# Side-chain swaps in a nanobody directed at a Devosiaceae YdeI/OmpD-associated family protein

Target, a YdeI/OmpD-associated family protein from Devosiaceae: MEPFVAEALEQRGVRAQYDARPPYQRNDYLLWINKAKLDDTKQKRLAQMLDELENGGVYMNMAWNG

Starting nanobody, numbered sequentially along its chain: DVQLQESGGGLVQAGGSLRLSCAASGSIGSFFMLGWWRQAPGKEREFVARIVVGVDTHLADSVKGRFTISIDSAENTLALQMNRLKPEDTAVYYCFAHEDDLYWGQGTQVTVSS

Predicted starting complex, target first:
């Protein structure tokens, strides 16, 4: 996990929600954020992950019941 | 605008096999992730499988060991091989593709008779 992702999880208060996700979802979020070439795209993907973790019920913009 | 079209659905007896395909209007290898969801009558959509392009696959526990997800680069298609089908696999199967936007297919019906 990149330091800026770990810091964002703590600042948003969703680290516990992230840790509770299935391993494939956790890895998919990190790979997806890291694949972005532009910093603006990395930040948009990071913000989406944080929102989905905070609100629950969503994974990569897909409904998830976990 | 990305368009996805499923094919290969149908009626099959329990224990049988089907292979679903999903054709994309653009290069399928340009997406971060592709996969399959299904929806049985009166139930919520259920995750089936996803592939992260060039990385790995993940299948739901209910289909693990029976289903296989793959990409055919030559045909530009996503595939779902379904073996040892059970009546509880009866559903409409939807493919999806994700990079930043999420795209869905129209669905293909799979019916497994006892």

All structures and changes in binding were computed, and none was measured.

## 1. H98K/D100T/L102F

In the binder's CDR3, His98 touched target Trp32 and Met60, hydrogen-bonding to the latter's backbone; Asp100 formed a salt bridge with target Arg45; and Leu102 lay against target Asn61 and Met62. The combined change was predicted to help binding, and the mutant became the template for further swaps.

Lys98 still touched Trp32 and Met60 but now hydrogen-bonded to target Gln48 and Asn61. Thr100 hydrogen-bonded to Arg45, and Phe102 kept the leucine's partners. The new bonds may have outweighed the lost salt bridges, including that of binder Glu99 with target Lys35, but no swap could be credited alone.

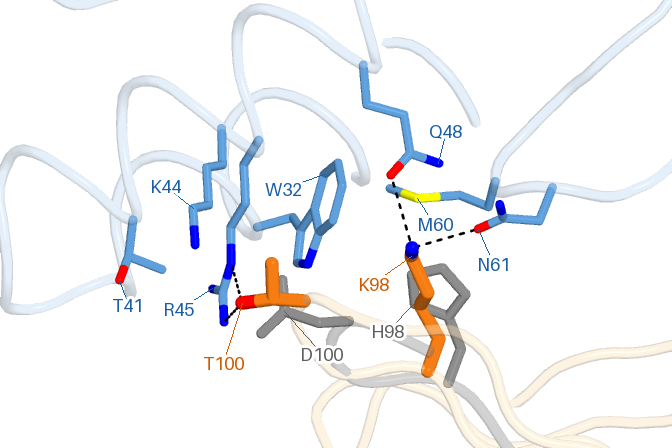
H98K and D100T near target Trp32, Arg45, Gln48 and Asn61, with old side chains gray, new ones orange and target residues blue. Each close-up shows one of several predicted models, with close polar atoms joined by dashes; the text follows the consensus of the predictions, so the two can differ.

## 2. R50D/F96V/F102L

Binder Arg50, in CDR2, formed a salt bridge with target Asp28, while Phe96 and Phe102 in CDR3 touched target Met62. Applied to the template, these swaps were predicted to be highly detrimental to binding. No reliable complex emerged. Charge repulsion at Asp28 and thinner cover for Met62 were both plausible causes.

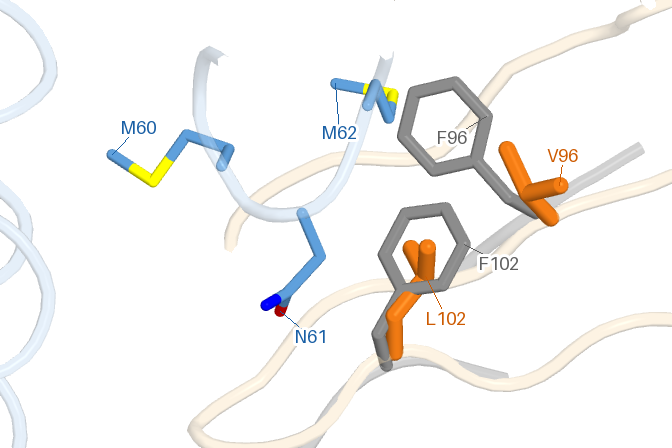
F102L and F96V beside target Met60, Asn61 and Met62.

## 3. K98F

Binder Lys98 lay along target Trp32 and Met60 and bonded to Gln48 and Asn61. In silico, K98F lowered affinity sharply. The ring retained the nonpolar contacts but could not form the hydrogen bonds, suggesting that this site needed a polar tip.

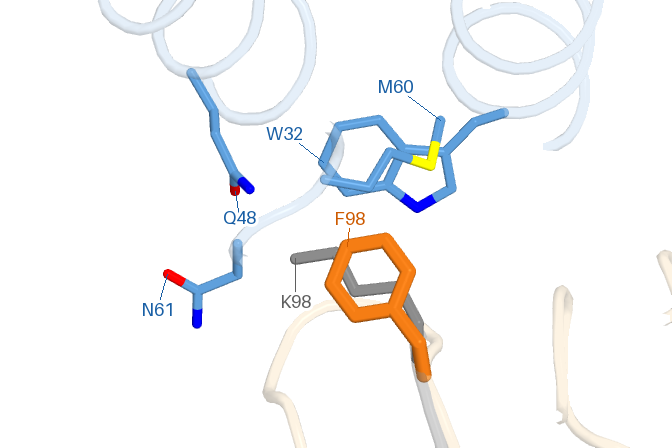
K98F among target Trp32, Gln48, Met60 and Asn61.

## 4. M33F

Met33, in the binder's CDR1, touched target Asp28 and Met60. M33F likely disfavored complex formation, and strongly so. Phenylalanine kept both partners and added target Tyr59, so the contacts did not explain the decline. A rigid ring may have fitted less well than flexible methionine.

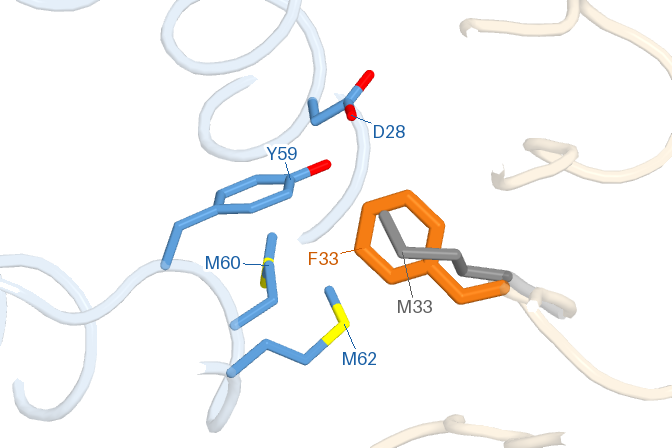
M33F beside target Asp28, Tyr59 and Met60.

## 5. K98Q

This swap removed the charge from binder Lys98, which bonded to target Gln48 and Asn61. As a variant of the template, K98Q was a weaker predicted binder. Glutamine kept the Asn61 bond and the contacts with target Trp32 and Met60, but missed Gln48. Its partial polar anchoring may explain why it fared better than phenylalanine.

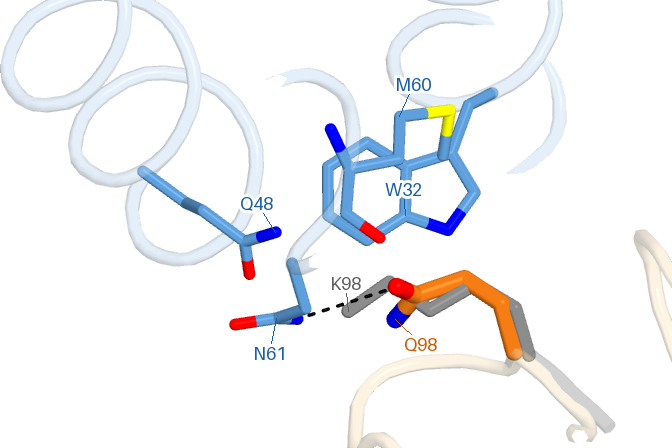
K98Q among target Trp32, Gln48, Met60 and Asn61.

## 6. V52N/K98M/T100K

Binder Val52, in CDR2, only grazed target Asp28 and Leu31, while Lys98 bonded to target Gln48 and Asn61, and Thr100 to target Arg45. The change was predicted to hurt binding severely. The mutant could not be placed with confidence. Methionine lacked the polar tip, and Lys100 may have been repelled by Arg45.

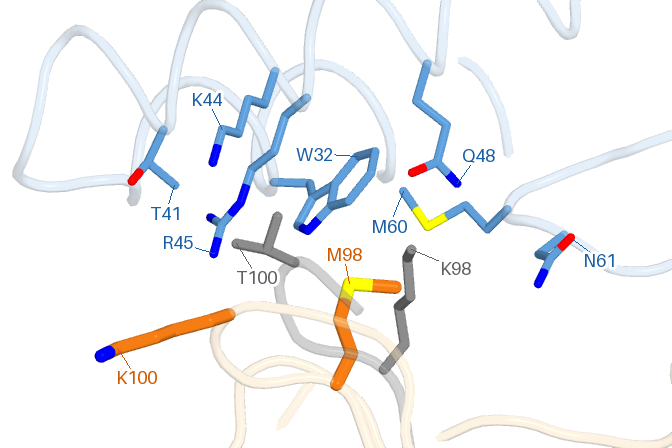
K98M and T100K near target Lys44, Arg45, Gln48 and Asn61.

## 7. F32R

Phe32, in the binder's CDR1, rested against target Asp28, Leu31, Trp32 and Lys35. Applied to this binder, F32R was predicted to be very damaging. No dependable binding mode was found, perhaps because a charged side chain suited this largely nonpolar helix face poorly.

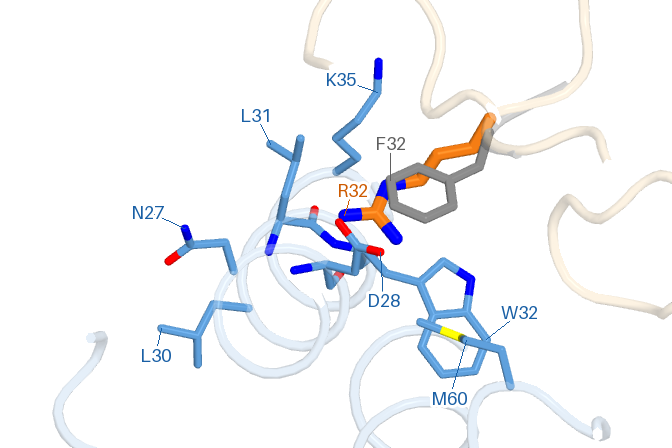
F32R, laid onto the earlier design's pose, near target Asp28, Leu31, Trp32 and Lys35.

## 8. F102L

Binder Phe102 covered target Asn61 and Met62. In silico, restoring leucine lowered affinity. Leu102 touched the same residues, and binder Trp37 and Trp104 regained contacts with the target loop, but Lys98 lost its hydrogen bonds and binder Phe47 left Met62. The ring therefore seemed to support neighboring interactions.

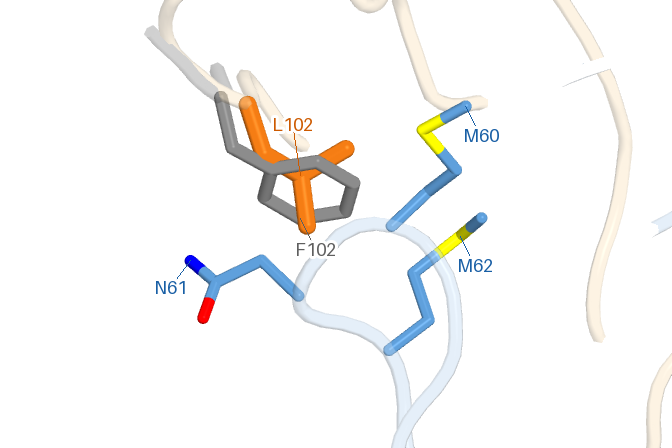
F102L beside target Met60, Asn61 and Met62.

## 9. F32Y/H58R/E99G

Binder Phe32 lay on the target helix around Leu31, His58 in CDR2 touched target Tyr24, and the backbone of Glu99 in CDR3 bonded to target Trp32. Together, the swaps likely disfavored complex formation heavily. With no trustworthy structure, the effects of an added hydroxyl, a new charge and a looser loop could not be separated.

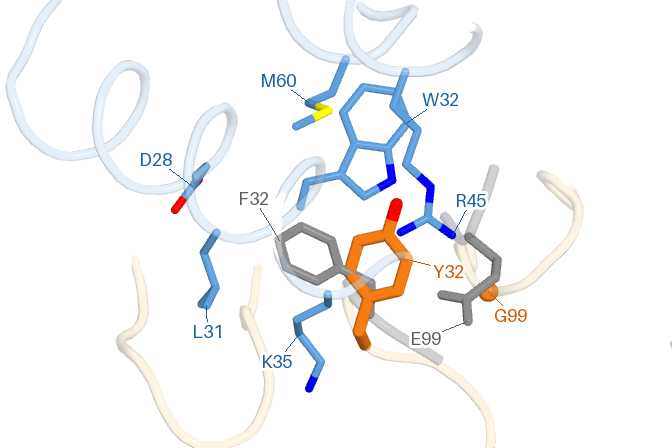
F32Y and E99G, laid onto the earlier design's pose, near target Leu31, Trp32, Lys35 and Arg45.

## 10. V52Y

Binder Val52 made only glancing contact with target Asp28 and Leu31. As a variant of the template, V52Y was a far weaker predicted binder. Its position on the target was uncertain. There may have been too little room for a ring beside the helix.

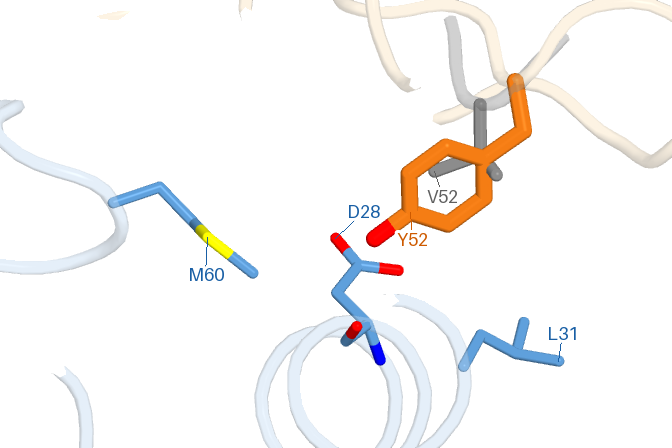
V52Y near target Asp28, Leu31 and Met60.

## 11. F31L

Phe31, in the binder's CDR1, had no lasting contact with the target. The F31L change was predicted to help binding and was carried into the template. Leucine also stayed clear of the target, so any benefit was presumably indirect, perhaps through the loop bearing binder Phe32 and Met33.

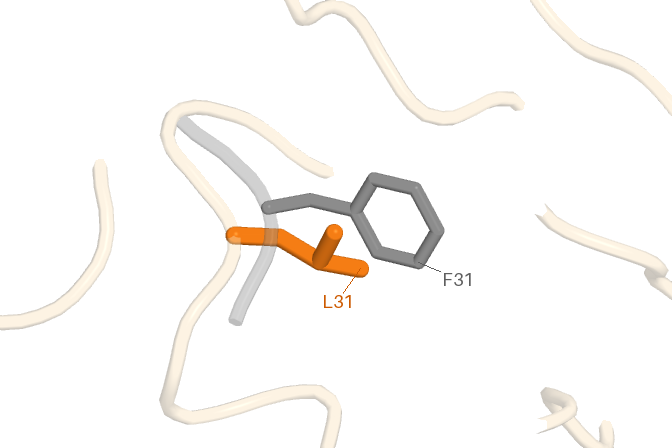
F31L, with no target residue close enough to be drawn.

## 12. R50I

Binder Arg50 paired with target Asp28. Applied to the template, R50I was predicted to be strongly detrimental to binding. Isoleucine touched target Tyr24 and Tyr59, but the salt bridge was gone and binder Trp37 left target Met62. Nonpolar contact apparently could not replace the charge pair.

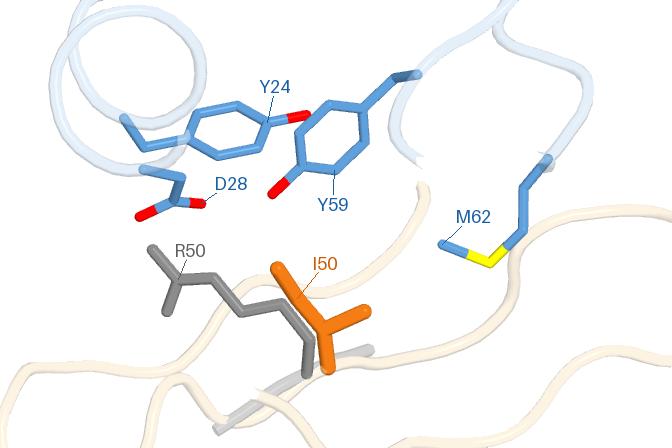
R50I among target Tyr24, Asp28 and Tyr59.

## 13. F32Y/V52F/T100F

Binder Phe32 touched target Leu31, Trp32 and Lys35, Val52 brushed the same helix, and Thr100 met target Lys44 and bonded to Arg45. In silico, the swaps greatly reduced affinity. No convincing complex formed. Crowding was a possible cause, since every swap added bulk.

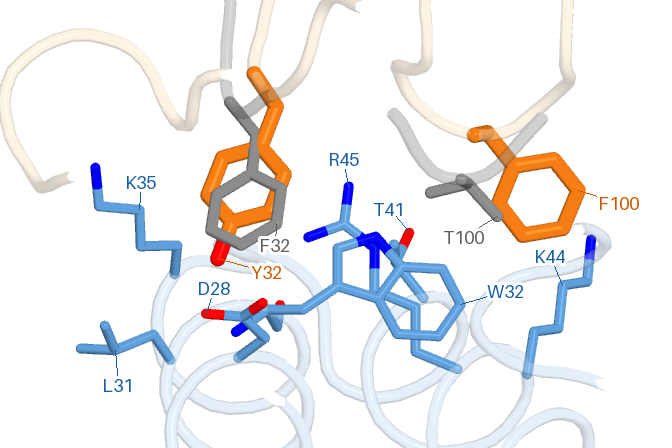
F32Y and T100F near target Leu31, Trp32, Lys44 and Arg45.

## 14. L34T

Leu34, in the binder's CDR1, made no persistent contact with the target. L34T likely favored complex formation, and it joined the template. Threonine made no steady contact either, leaving the gain unexplained, although a smaller residue may have adjusted how the loop sat.

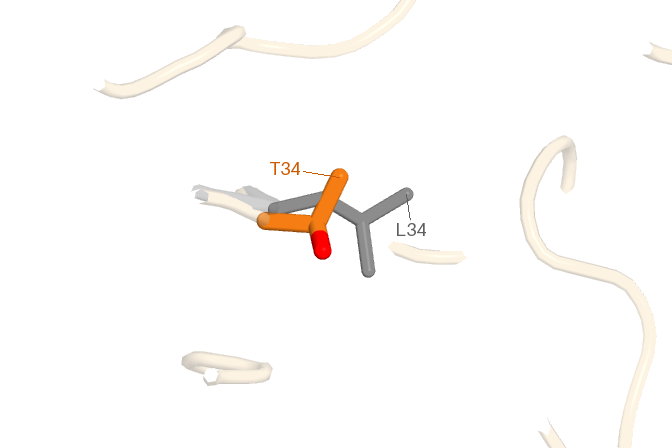
L34T, with no target residue near enough to be shown.

## 15. E99D/T100V/F102I

In the binder's CDR3, Glu99 bonded through its backbone to target Trp32, Thr100 engaged target Lys44 and Arg45, and Phe102 covered target Asn61 and Met62. This variant was a much weaker predicted binder than the template.

Asp99 merely skimmed Trp32, and Val100, lacking a hydroxyl, lost the Arg45 bond and only brushed Asn61. Ile102 kept the ring's partners. A backbone bond between binder Arg45 and target Ala63 also vanished, suggesting a wider shift.

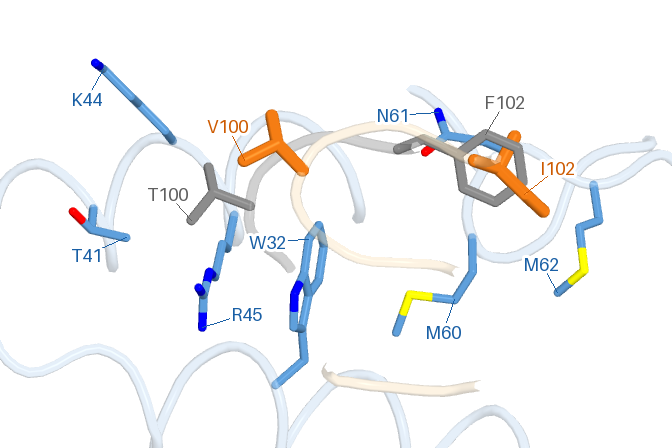
F102I and T100V near target Lys44, Arg45, Asn61 and Met62.

## 16. M33I/K98Q/E99L

Binder Met33 touched target Asp28 and Met60, Lys98 bonded to target Gln48 and Asn61, and Glu99 to target Trp32. The change was predicted to hurt binding badly. Gln98 kept the lysine's bonds this time, and Leu99 kept the backbone bond, while Ile33 traded its former partners for Trp32. That shift or the lost charges may have been responsible.

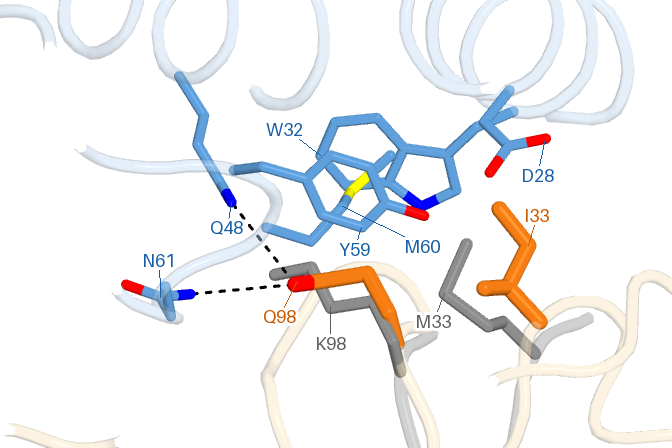
K98Q and M33I near target Asp28, Trp32, Gln48 and Met60.

## 17. T100E

Binder Thr100 touched target Lys44 and hydrogen-bonded to target Arg45. Applied to this binder, T100E was predicted to be very unfavorable. Glutamate formed a salt bridge with Arg45 but gave up Lys44. An exposed charge pair may have been worth less than the close fit of a short polar residue.

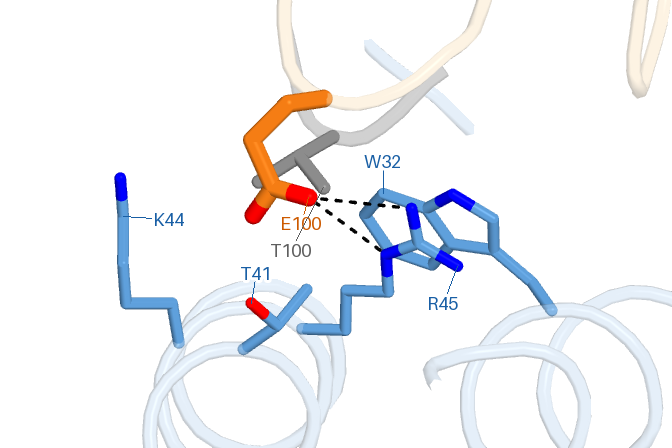
T100E near target Thr41, Lys44 and Arg45.

## 18. F32W/H58S/F102L

Binder Phe32 met target Leu31, Trp32 and Lys35, His58 touched target Tyr24, and Phe102 covered target Asn61 and Met62. In silico, these swaps lowered affinity steeply. The binding mode was unresolved. F102L had been unfavorable alone, and a bulkier ring at 32 or reduced contact with Tyr24 may have added to the cost.

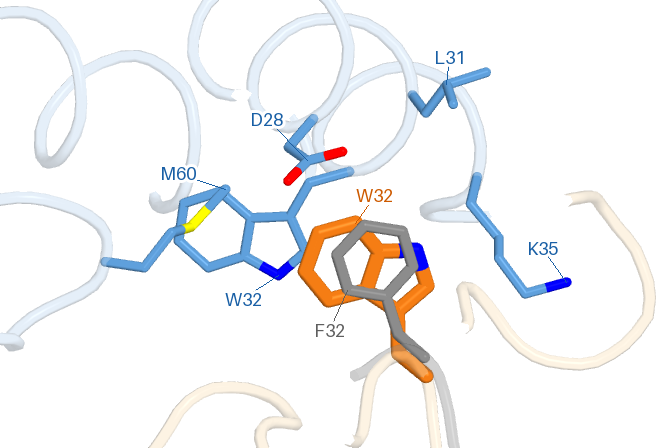
F32W near target Leu31, Trp32 and Lys35.

## 19. F96K

Binder Phe96 lay against target Met62. F96K likely disfavored complex formation to a large degree. Lysine still touched Met62 and bonded to the backbone of target Met60, and binder Glu99 gained a salt bridge with target Arg45. However, binder Phe47 left target Tyr24 and Tyr59, and binder Arg45 lost its bond to target Ala63. A charge beside Met62 may have unsettled the framework's fit.

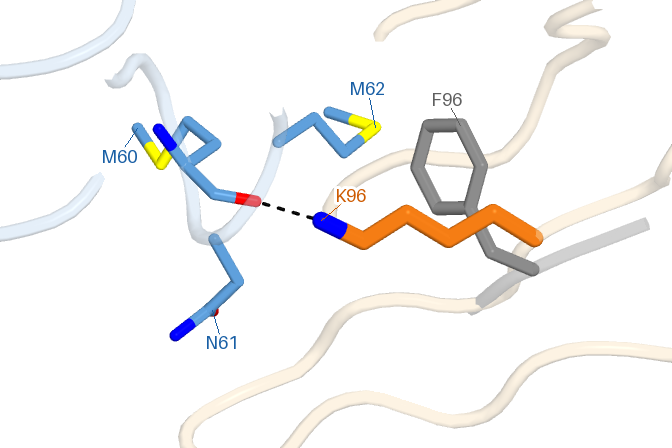
F96K beside target Met60, Asn61 and Met62.

## What the predictions favored

The best design carried F31L/L34T/H98K/D100T/L102F. It had a confidently modelled interface and was predicted to bind far better than the starting nanobody.

Final sequence: DVQLQESGGGLVQAGGSLRLSCAASGSIGSLFMTGWWRQAPGKEREFVARIVVGVDTHLADSVKGRFTISIDSAENTLALQMNRLKPEDTAVYYCFAKETDFYWGQGTQVTVSS

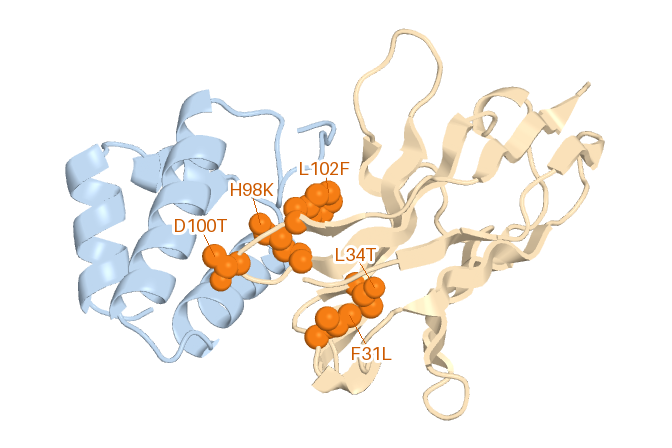
The final complex, with the target pale blue, the binder pale orange and side chains that differ from the start as orange spheres.

The predictions favored an aromatic surround for target Met62, supplied by binder Phe96 and Phe102 with framework Trp37 and Phe47. On the target's Asp28–Lys35 helix face, they favored phenylalanine at binder position 32, flexible methionine at 33, a small residue at 52, and arginine at 50 opposite Asp28. In CDR3, they favored long, polar-tipped Lys98 reaching target Gln48 and Asn61, and short Thr100 beside target Lys44 and Arg45. Outside the contact surface, binder Leu31 and Thr34 were preferred. Binder His58 and Glu99 also touched the target, but neither was varied alone.

The swaps to avoid were rings at binder positions 33, 52 and 98, positive charge at 32 or 96, glutamate at 100, and loss of Arg50 or the Phe102 ring. An added contact or salt bridge did not by itself ensure better predicted binding.